# Lab notes: a minibinder on the F56 face and charged tail of a UPF0235 protein

## The surface being covered

The target is UPF0235 protein DCQ77_11960, from Betaproteobacteria. The binder, an 81-residue minibinder, covers a surface of two characters: a hydrophobic area built from strands and a helix, and loops and a C-terminal tail rich in charge. Structures and binding outcomes here are all computed from models of the two proteins together, and nothing has been measured.

Target sequence: MQFEPEQARILLYVQPGASSSEIVGLHDGALKLRVAAAAVDGKANTMVCHLIADAFALPRRCVKITVGAKSRRKTIIITPLDGEAAQKLEEMGKRYDKSS

Starting binder sequence: SLRIEIRVRRIRPQTLLLFARVNGRPPLEGALAALGKRGRFNFVPLEGQRGFSRREQRAAARALEREARRLLAEIARRRRQ

Co-folded model of the target and the binder:
Amino acid sequence: MQFEPEQARILLYVQPGASSSEIVGLHDGALKLRVAAAAVDGKANTMVCHLIADAFALPRRCVKITVGAKSRRKTIIITPLDGEAAQKLEEMGKRYDKSS
Amino acid sequence: SLRIEIRVRRIRPQTLLLFARVNGRPPLEGALAALGKRGRFNFVPLEGQRGFSRREQRAAARALEREARRLLAEIARRRRQ
């Protein structure tokens, strides 16, 4: 039996007032974004969802803000994870051993 | 030592959902990776479940990113043929 979540949750840190909108990188476990508008209302939130959808080649309808709509710290849910069930599931098992 | 087993699900032509199982436990650390516009590699760890140490989380994240880069590079190579 496979253990697969029905949705993916991503933590974001959104930096407003940039000249353009872009993904910056990871910052303390959250994905840092710059956006060209104020980060705290619906217009900025729409830009954030579109930026994420474009970056990860996902349908825009699959990307939703669920927490932090009025905050720089936001949580995104991506659902459904199979998209439109257009891709067959590809699973590859790999082992990585690391001694510390 | 840490034993990290990775499973990958291709949810779009250039988008991967990856999960890491640490020391045989269920997949608790996940990541989303894709090639975006102009082939840029994008990677983000998913919000994980509790129960893994910071060391385990970092090791899993590094392994997930390495595997995602390898697979997406291969996918990109095949699409150019």

In the starting design, binder residues L32, A34, N42 and V44 gather around the target's F56. Binder strand 1 runs beside the target's tail, where E5 forms a salt bridge with R95 and R7 forms one with E91. The binder's E47 loop meets target R9 and L11.

## Strand 1, the tail and the F56 area

Step 1 combines L2E, E5D, R12G and Q49S. L2 makes a backbone hydrogen bond with target K98, E5 pairs with R95, R12 lies against P59, and Q49 has no steady contact. The variant ranks far lower, and the model finds no reliable placement for it, so there are no new contacts to read. Glycine has no side chain to cover P59, which may contribute. The starting design remains the best design so far.

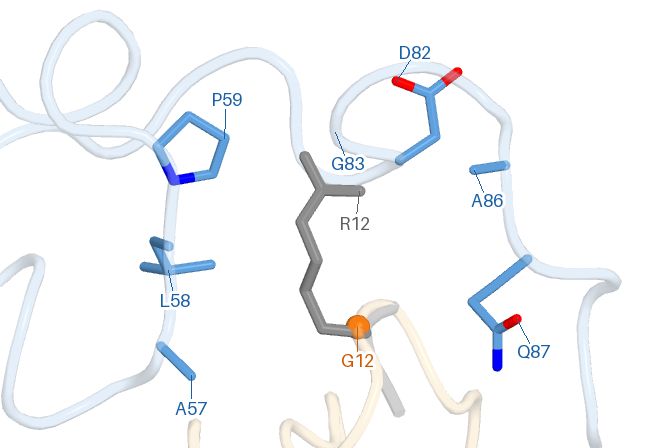
Close-up of R12G, old side chain gray and new one orange, with target residues A57, L58, P59, D82, G83, A86 and Q87 in blue. Throughout, dashed lines are the polar contacts of just the one model drawn; the text follows the consensus of the predictions, so the two can differ.

Step 2 pairs I6W in strand 1 with V44I in strand 4. I6 shares a backbone hydrogen bond with target K94 and leans on Y96; V44 sits against I10, L31 and F56. Predicted binding is reduced, and the best design so far stands. I44 keeps its neighbors and adds L26, while W6 touches only K94. I4 and E67 lose their hydrogen bonds to Y96, and L71 loses M92, though R7 gains a salt bridge with E4. Tryptophan's bulk may disturb the contacts around Y96, but the two mutations are not separated.

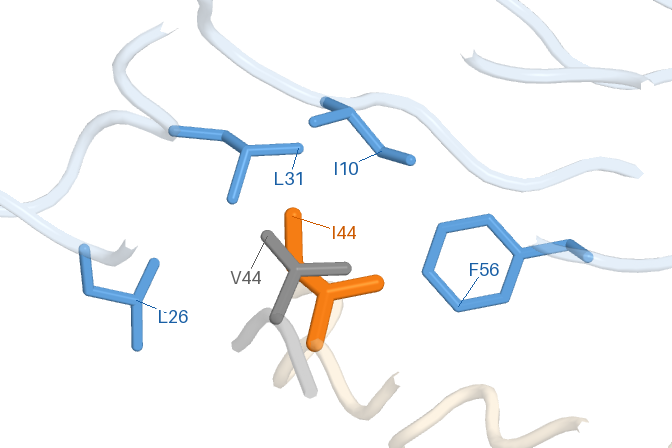
Close-up of V44I with target residues I10, L26, L31 and F56.

Step 3 brings together L2E, T15Y, F43V and Q49M. The T15 side chain hydrogen-bonds to the backbone of target F56, F43 only grazes L31 and F56, L2 holds K98 through its backbone, and Q49 is free of steady contact. This one falls far down the ranking, again without a dependable placement, and is not carried forward. Tyrosine is much larger than threonine and may not fit so close to F56.

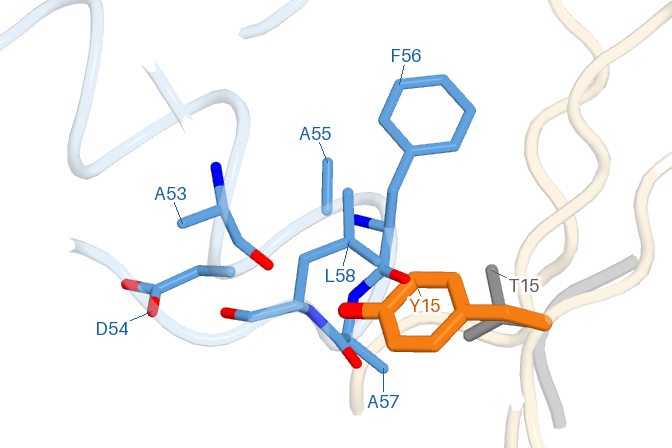
Close-up of T15Y with target residues A53, D54, A55, F56, A57 and L58.

Step 4 makes L2F, E5K, A33T and P45D. Before the change, L2 bonds to K98 through its backbone, E5 pairs with R95, A33 lightly touches F56, and P45 rests on L26. Predicted binding is greatly reduced, no trustworthy complex emerges, and the best design so far is unchanged. Lysine at position 5 would set positive charge against positive R95, a likely part of the loss.

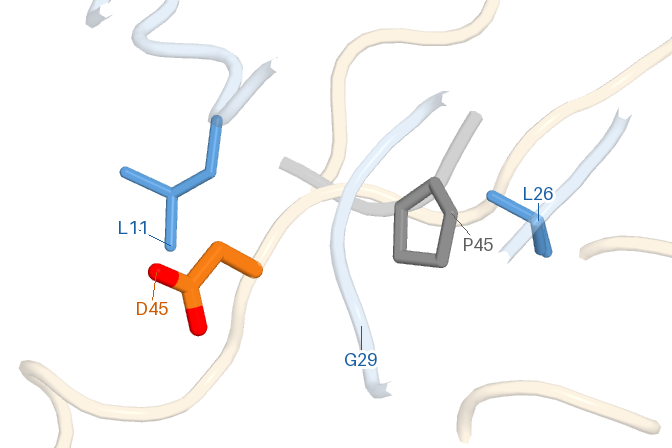
Close-up of P45D with target residues L11, L26 and G29.

Step 5 carries R3N, R7Y, L32A and R70A. Two of these remove positive charge that sits near like charge on the target: R3 by R95, and R70 by K94. The other two alter R7, which pairs with E91, and L32, which lies on F56. The result ranks far lower, with the binder's position left uncertain, and the earlier design is kept. Tyrosine has no charge to pair with E91, which may outweigh any relief elsewhere.

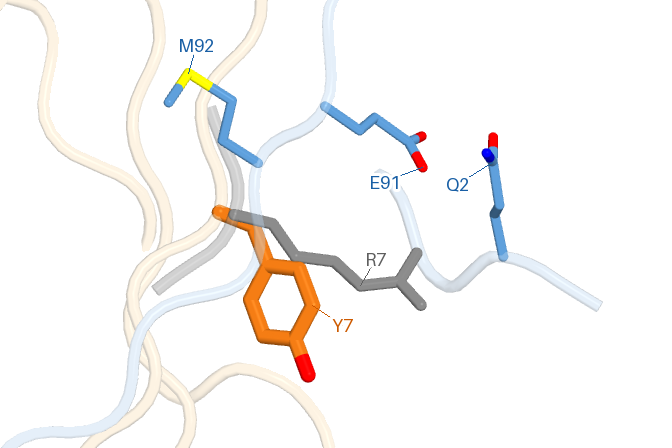
Close-up of R7Y with target residues Q2, E91 and M92.

## The hydrophobic patch and the R9 loop

Step 6 joins V8L in strand 1 to L32H in strand 3. V8 has slight contact with target E90, E91 and M92, while L32 covers F56. The ranking drops a long way, the model does not settle on a complex, and the best design so far holds. Histidine is more polar than leucine and probably suits F56 less well.

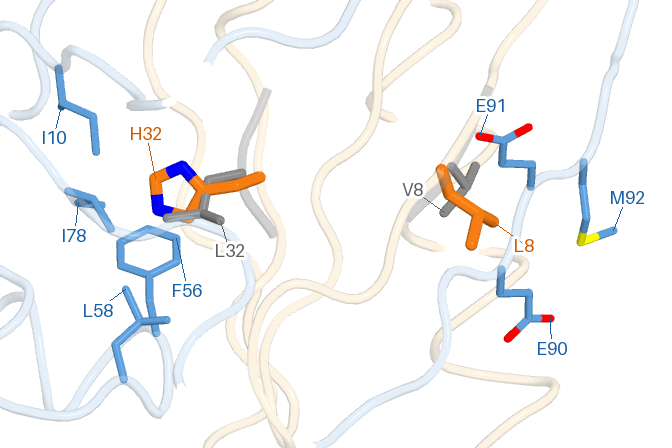
Close-up of L32H and V8L with target residues I10, F56, L58, I78, E90, E91 and M92.

Step 7 consists of I11A in strand 1 and L35V in strand 3. I11 lightly meets target L58 and L81; L35 does the same with A55 and A57. Predicted binding is much reduced and the placement is lost, so neither mutation is kept. Both trim hydrophobic bulk, a possible cause, although such light contacts do not fully explain so large a drop.

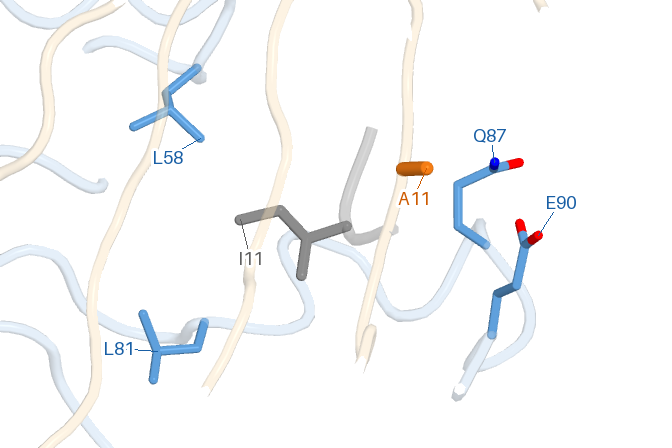
Close-up of I11A with target residues L58, L81, Q87 and E90.

Step 8 sets L32Q beside E47Y. L32 lies on F56. E47, in the loop after strand 4, shares a backbone hydrogen bond with target R9 and sits against R9 and L11. Far lower in rank, and without a confidently modeled complex, the variant is set aside. Tyrosine removes a negative charge next to positive R9, which may matter here.

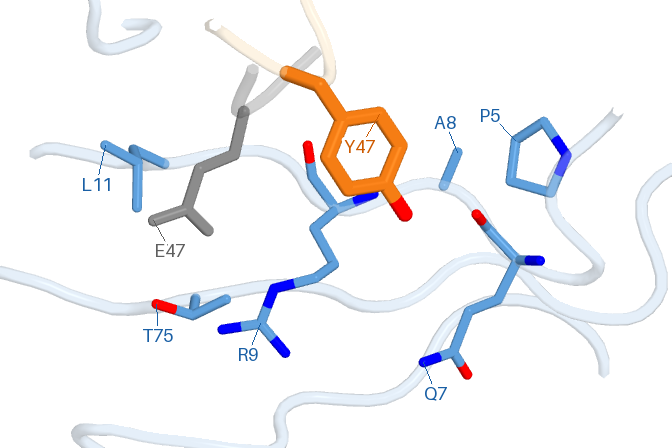
Close-up of E47Y with target residues P5, Q7, A8, R9, L11 and T75.

Step 9 replaces two glycines, with G36D in strand 3 and G48E in the loop after strand 4. G36 slightly touches target D54 and A55, and G48 has no steady contact. The design ranks higher and becomes the best design so far, so D36 and E48 are carried forward. D36 now rests against A55, V44 adds L26, and E48 still lacks a steady partner. Aspartate offers a side chain where glycine has none, which may help, but the two mutations are not tested apart.

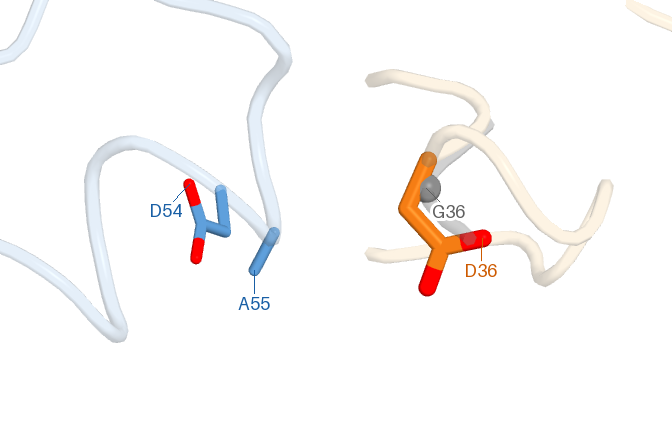
Close-up of G36D with target residues D54 and A55.

## Position 10, L89 and the F56 patch again

Step 10 starts from that design and adds R7K, R10M, L32M and R55L. R7 now only brushes Q2, E90 and G93, R10 lies on L89, and L32 covers F56. R55, on helix 1, hydrogen-bonds through its side chain to the backbone of S100. The variant ranks far lower and is dropped. M10 gains A85 and a backbone hydrogen bond with A86, and M32 adds L58 and I78 to F56. K7 and L55, however, hold nothing steadily, L2 loses its bond to K98, and V44 loses L26. Leucine cannot replace the hydrogen bond R55 made to S100, one plausible cost among several.

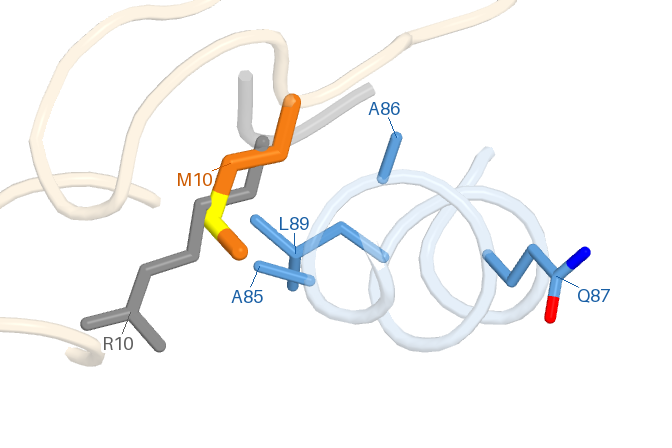
Close-up of R10M with target residues A85, A86, Q87 and L89.

Step 11 introduces R9N, L32W, N42F and V44F. R9 skims several target residues, among them E4, P5 and D82. L32 and V44 both lie against F56, and N42 adds a side-chain hydrogen bond to the backbone of A55. Predicted binding falls sharply, the modeled placement is unreliable, and the step 9 design stays in front. Three large aromatic side chains probably crowd the area around F56.

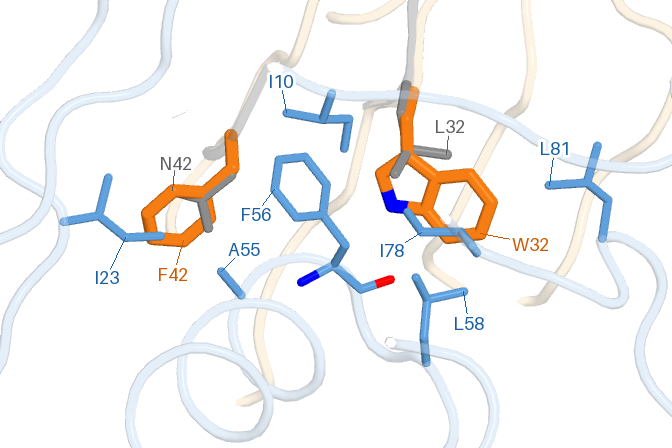
Close-up of N42F and L32W with target residues I10, I23, A55, F56, L58, I78 and L81.

Step 12 tries R10V with A34F. R10 rests on target L89, and A34 sits on F56. The outcome is a far lower rank and no clear placement, leaving the best design so far as it was. Phenylalanine is much larger than alanine and may not fit against F56.

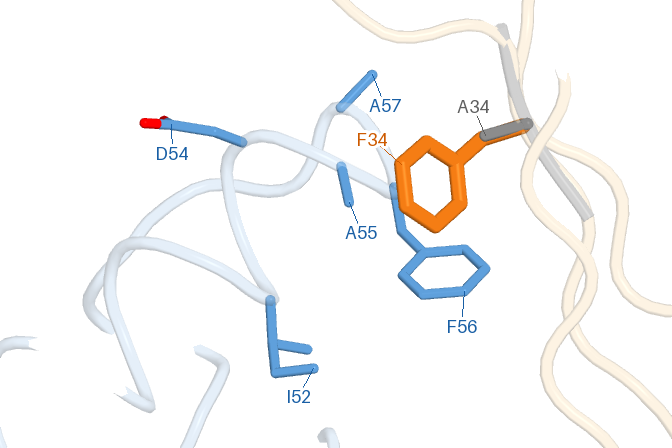
Close-up of A34F with target residues I52, D54, A55, F56 and A57.

Step 13 makes R10E and L32I, at positions that contact L89 and F56. It too ranks far lower and is not kept. Yet E10 still touches L89, and I32 keeps F56 and adds I78; the only listed loss is I11's contact with L81. These contacts do not explain the size of the drop.

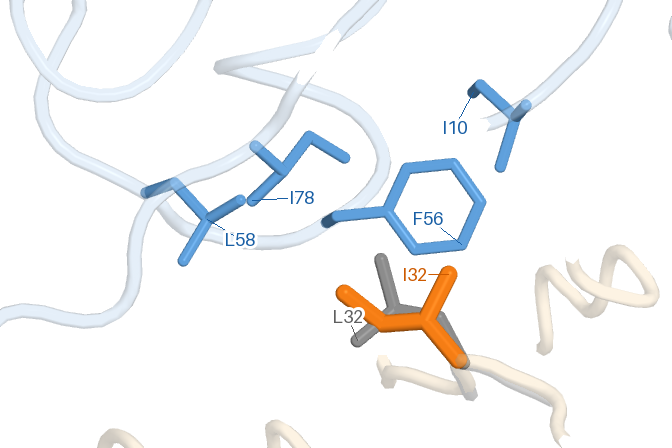
Close-up of L32I with target residues I10, F56, L58 and I78.

Step 14 gathers L2F, R10P, L17Y and L46A. L2 bonds to K98 through its backbone, R10 covers L89, L17 lightly touches P5 and L81, and L46 lies on A8. Predicted binding is strongly reduced, the complex is not modeled with confidence, and the mutations are discarded. Alanine at 46 leaves less side chain to cover A8, perhaps one factor.

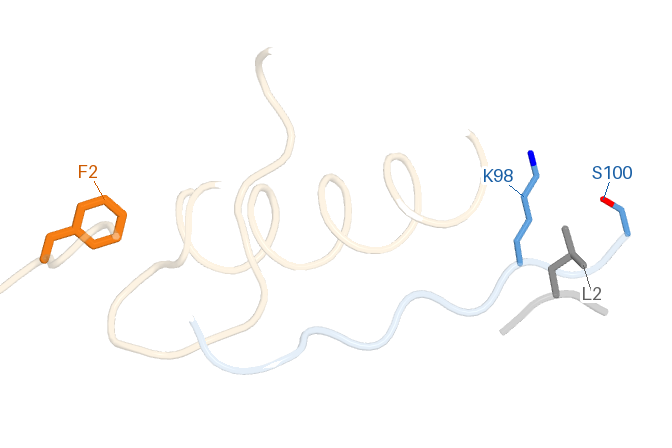
Close-up of L2F with target residues K98 and S100.

Step 15 changes L2M, R10Q, E29F and Q49N. L2 and R10 have the contacts just described, while E29 and Q49 have none that are steady. This combination ranks higher and becomes the best design so far, with all four mutations carried forward. M2 keeps the backbone bond to K98. Q10 keeps L89 and gains a backbone hydrogen bond with Q87, N49 lightly touches M1, and F29 touches nothing steadily. The unchanged R12 now hydrogen-bonds through its side chain to the backbones of L81 and D82. The added polar contacts may account for the gain, but no single mutation can claim it.

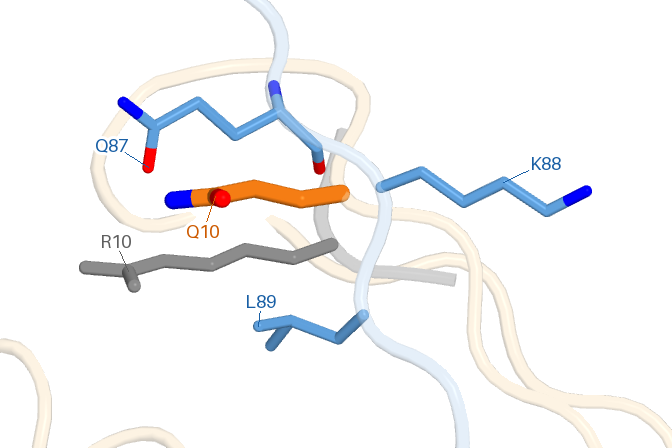
Close-up of R10Q with target residues Q87, K88 and L89.

## The R9 contacts on both chains

Step 16 applies E5Q, L28M, L35P and E47S to the new best. Binder E5 lightly touches K94 and R95, L28 rests on F3, and L35 grazes A55 and A57. E47 keeps its backbone bond to target R9 and lies against R9, I10 and L11. The variant ranks far lower, its placement is not dependable, and the step 15 design is retained. Serine lacks the negative charge that glutamate sets beside target R9, a likely contributor.

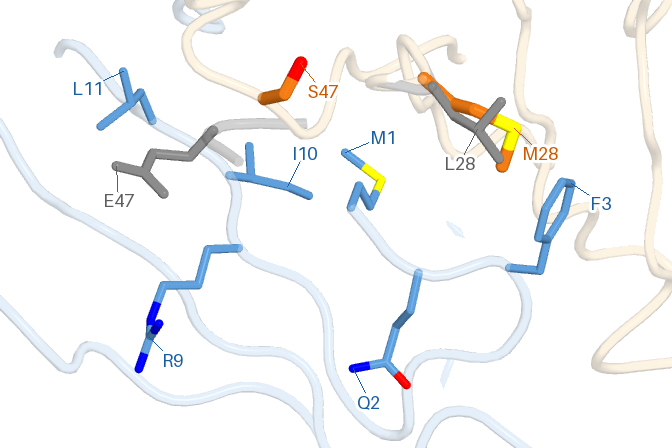
Close-up of E47S and L28M with target residues M1, Q2, F3, R9, I10 and L11.

Step 17 pairs R9L in strand 1 with R54E on helix 1. Binder R9 forms a salt bridge with target D82 and a side-chain hydrogen bond to the backbone of P5; R54 lightly touches D28. The pair ranks lower, though not drastically, and is not carried forward. The binder shifts on the target: L9 lies against E84 and A85, E54 has no steady contact, and I4 and I6 lose Y96. Uncharged leucine cannot pair with D82, which probably contributes.

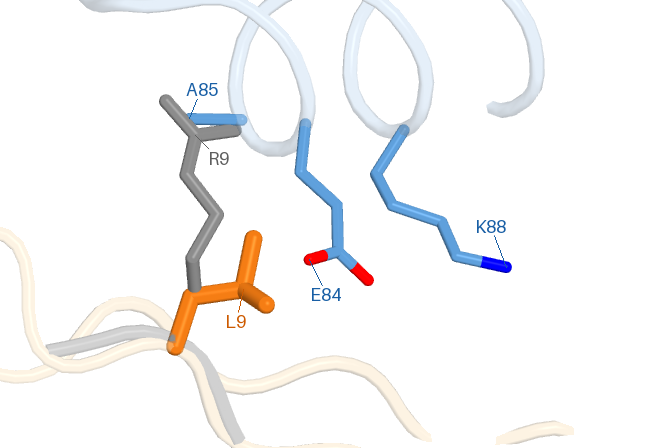
Close-up of R9L with target residues E84, A85 and K88.

The step 15 design is therefore the overall best, and it ranks far higher than the starting design. It differs by L2M, R10Q, E29F, G36D, G48E and Q49N.

Final binder sequence: SMRIEIRVRQIRPQTLLLFARVNGRPPLFGALAALDKRGRFNFVPLEENRGFSRREQRAAARALEREARRLLAEIARRRRQ

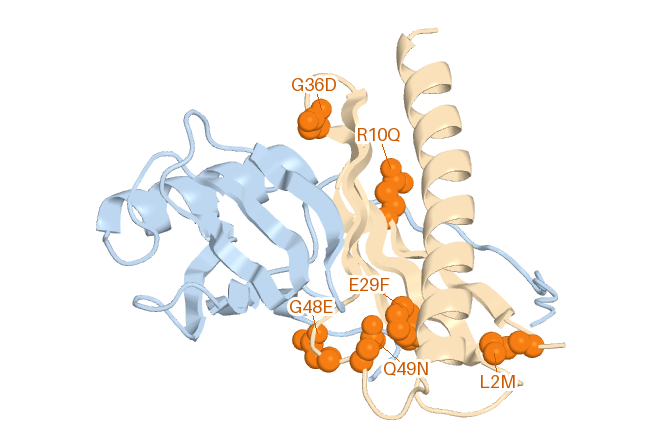
The whole final complex, target pale blue and binder pale orange, with side chains that differ from the start as orange spheres.

## What this target wants from a binder

Around target F56, the predictions favor a close-fitting set: leucine at 32, small alanine at 34, valine at 44, and polar T15 and N42 hydrogen-bonding to nearby backbone. Alanine, histidine, glutamine, methionine, tryptophan and isoleucine at 32 all appear in far lower-ranked designs, though never alone. Hydrophobic character by itself therefore does not seem to be enough there, and added bulk nearby looks risky.

Charge should be matched. The predictions favor arginine at binder position 9, facing D82, and glutamate at 47, beside target R9. Glutamate at 5 suits R95, although its contact varies between models. R12 is worth keeping for its hydrogen bonds to the backbone of the target's loop at 80 to 82.

Along the target's tail and the L89 region, the favored designs keep backbone hydrogen bonds, with M2 to K98, I4 to Y96 and Q10 to Q87. Glutamine is the only replacement at 10 found in a higher-ranked design; methionine, valine, glutamate and proline all came in far lower-ranked sets.

Acidic residues at 36 and 48 are favored over glycine as a pair, and in the final model E48 also hydrogen-bonds to the backbone of target R9. The shares owed to M2, F29 and N49 remain unsettled. What the predictions advise against is crowding F56, stripping charge from R9 or E47, and changing several contact positions at once.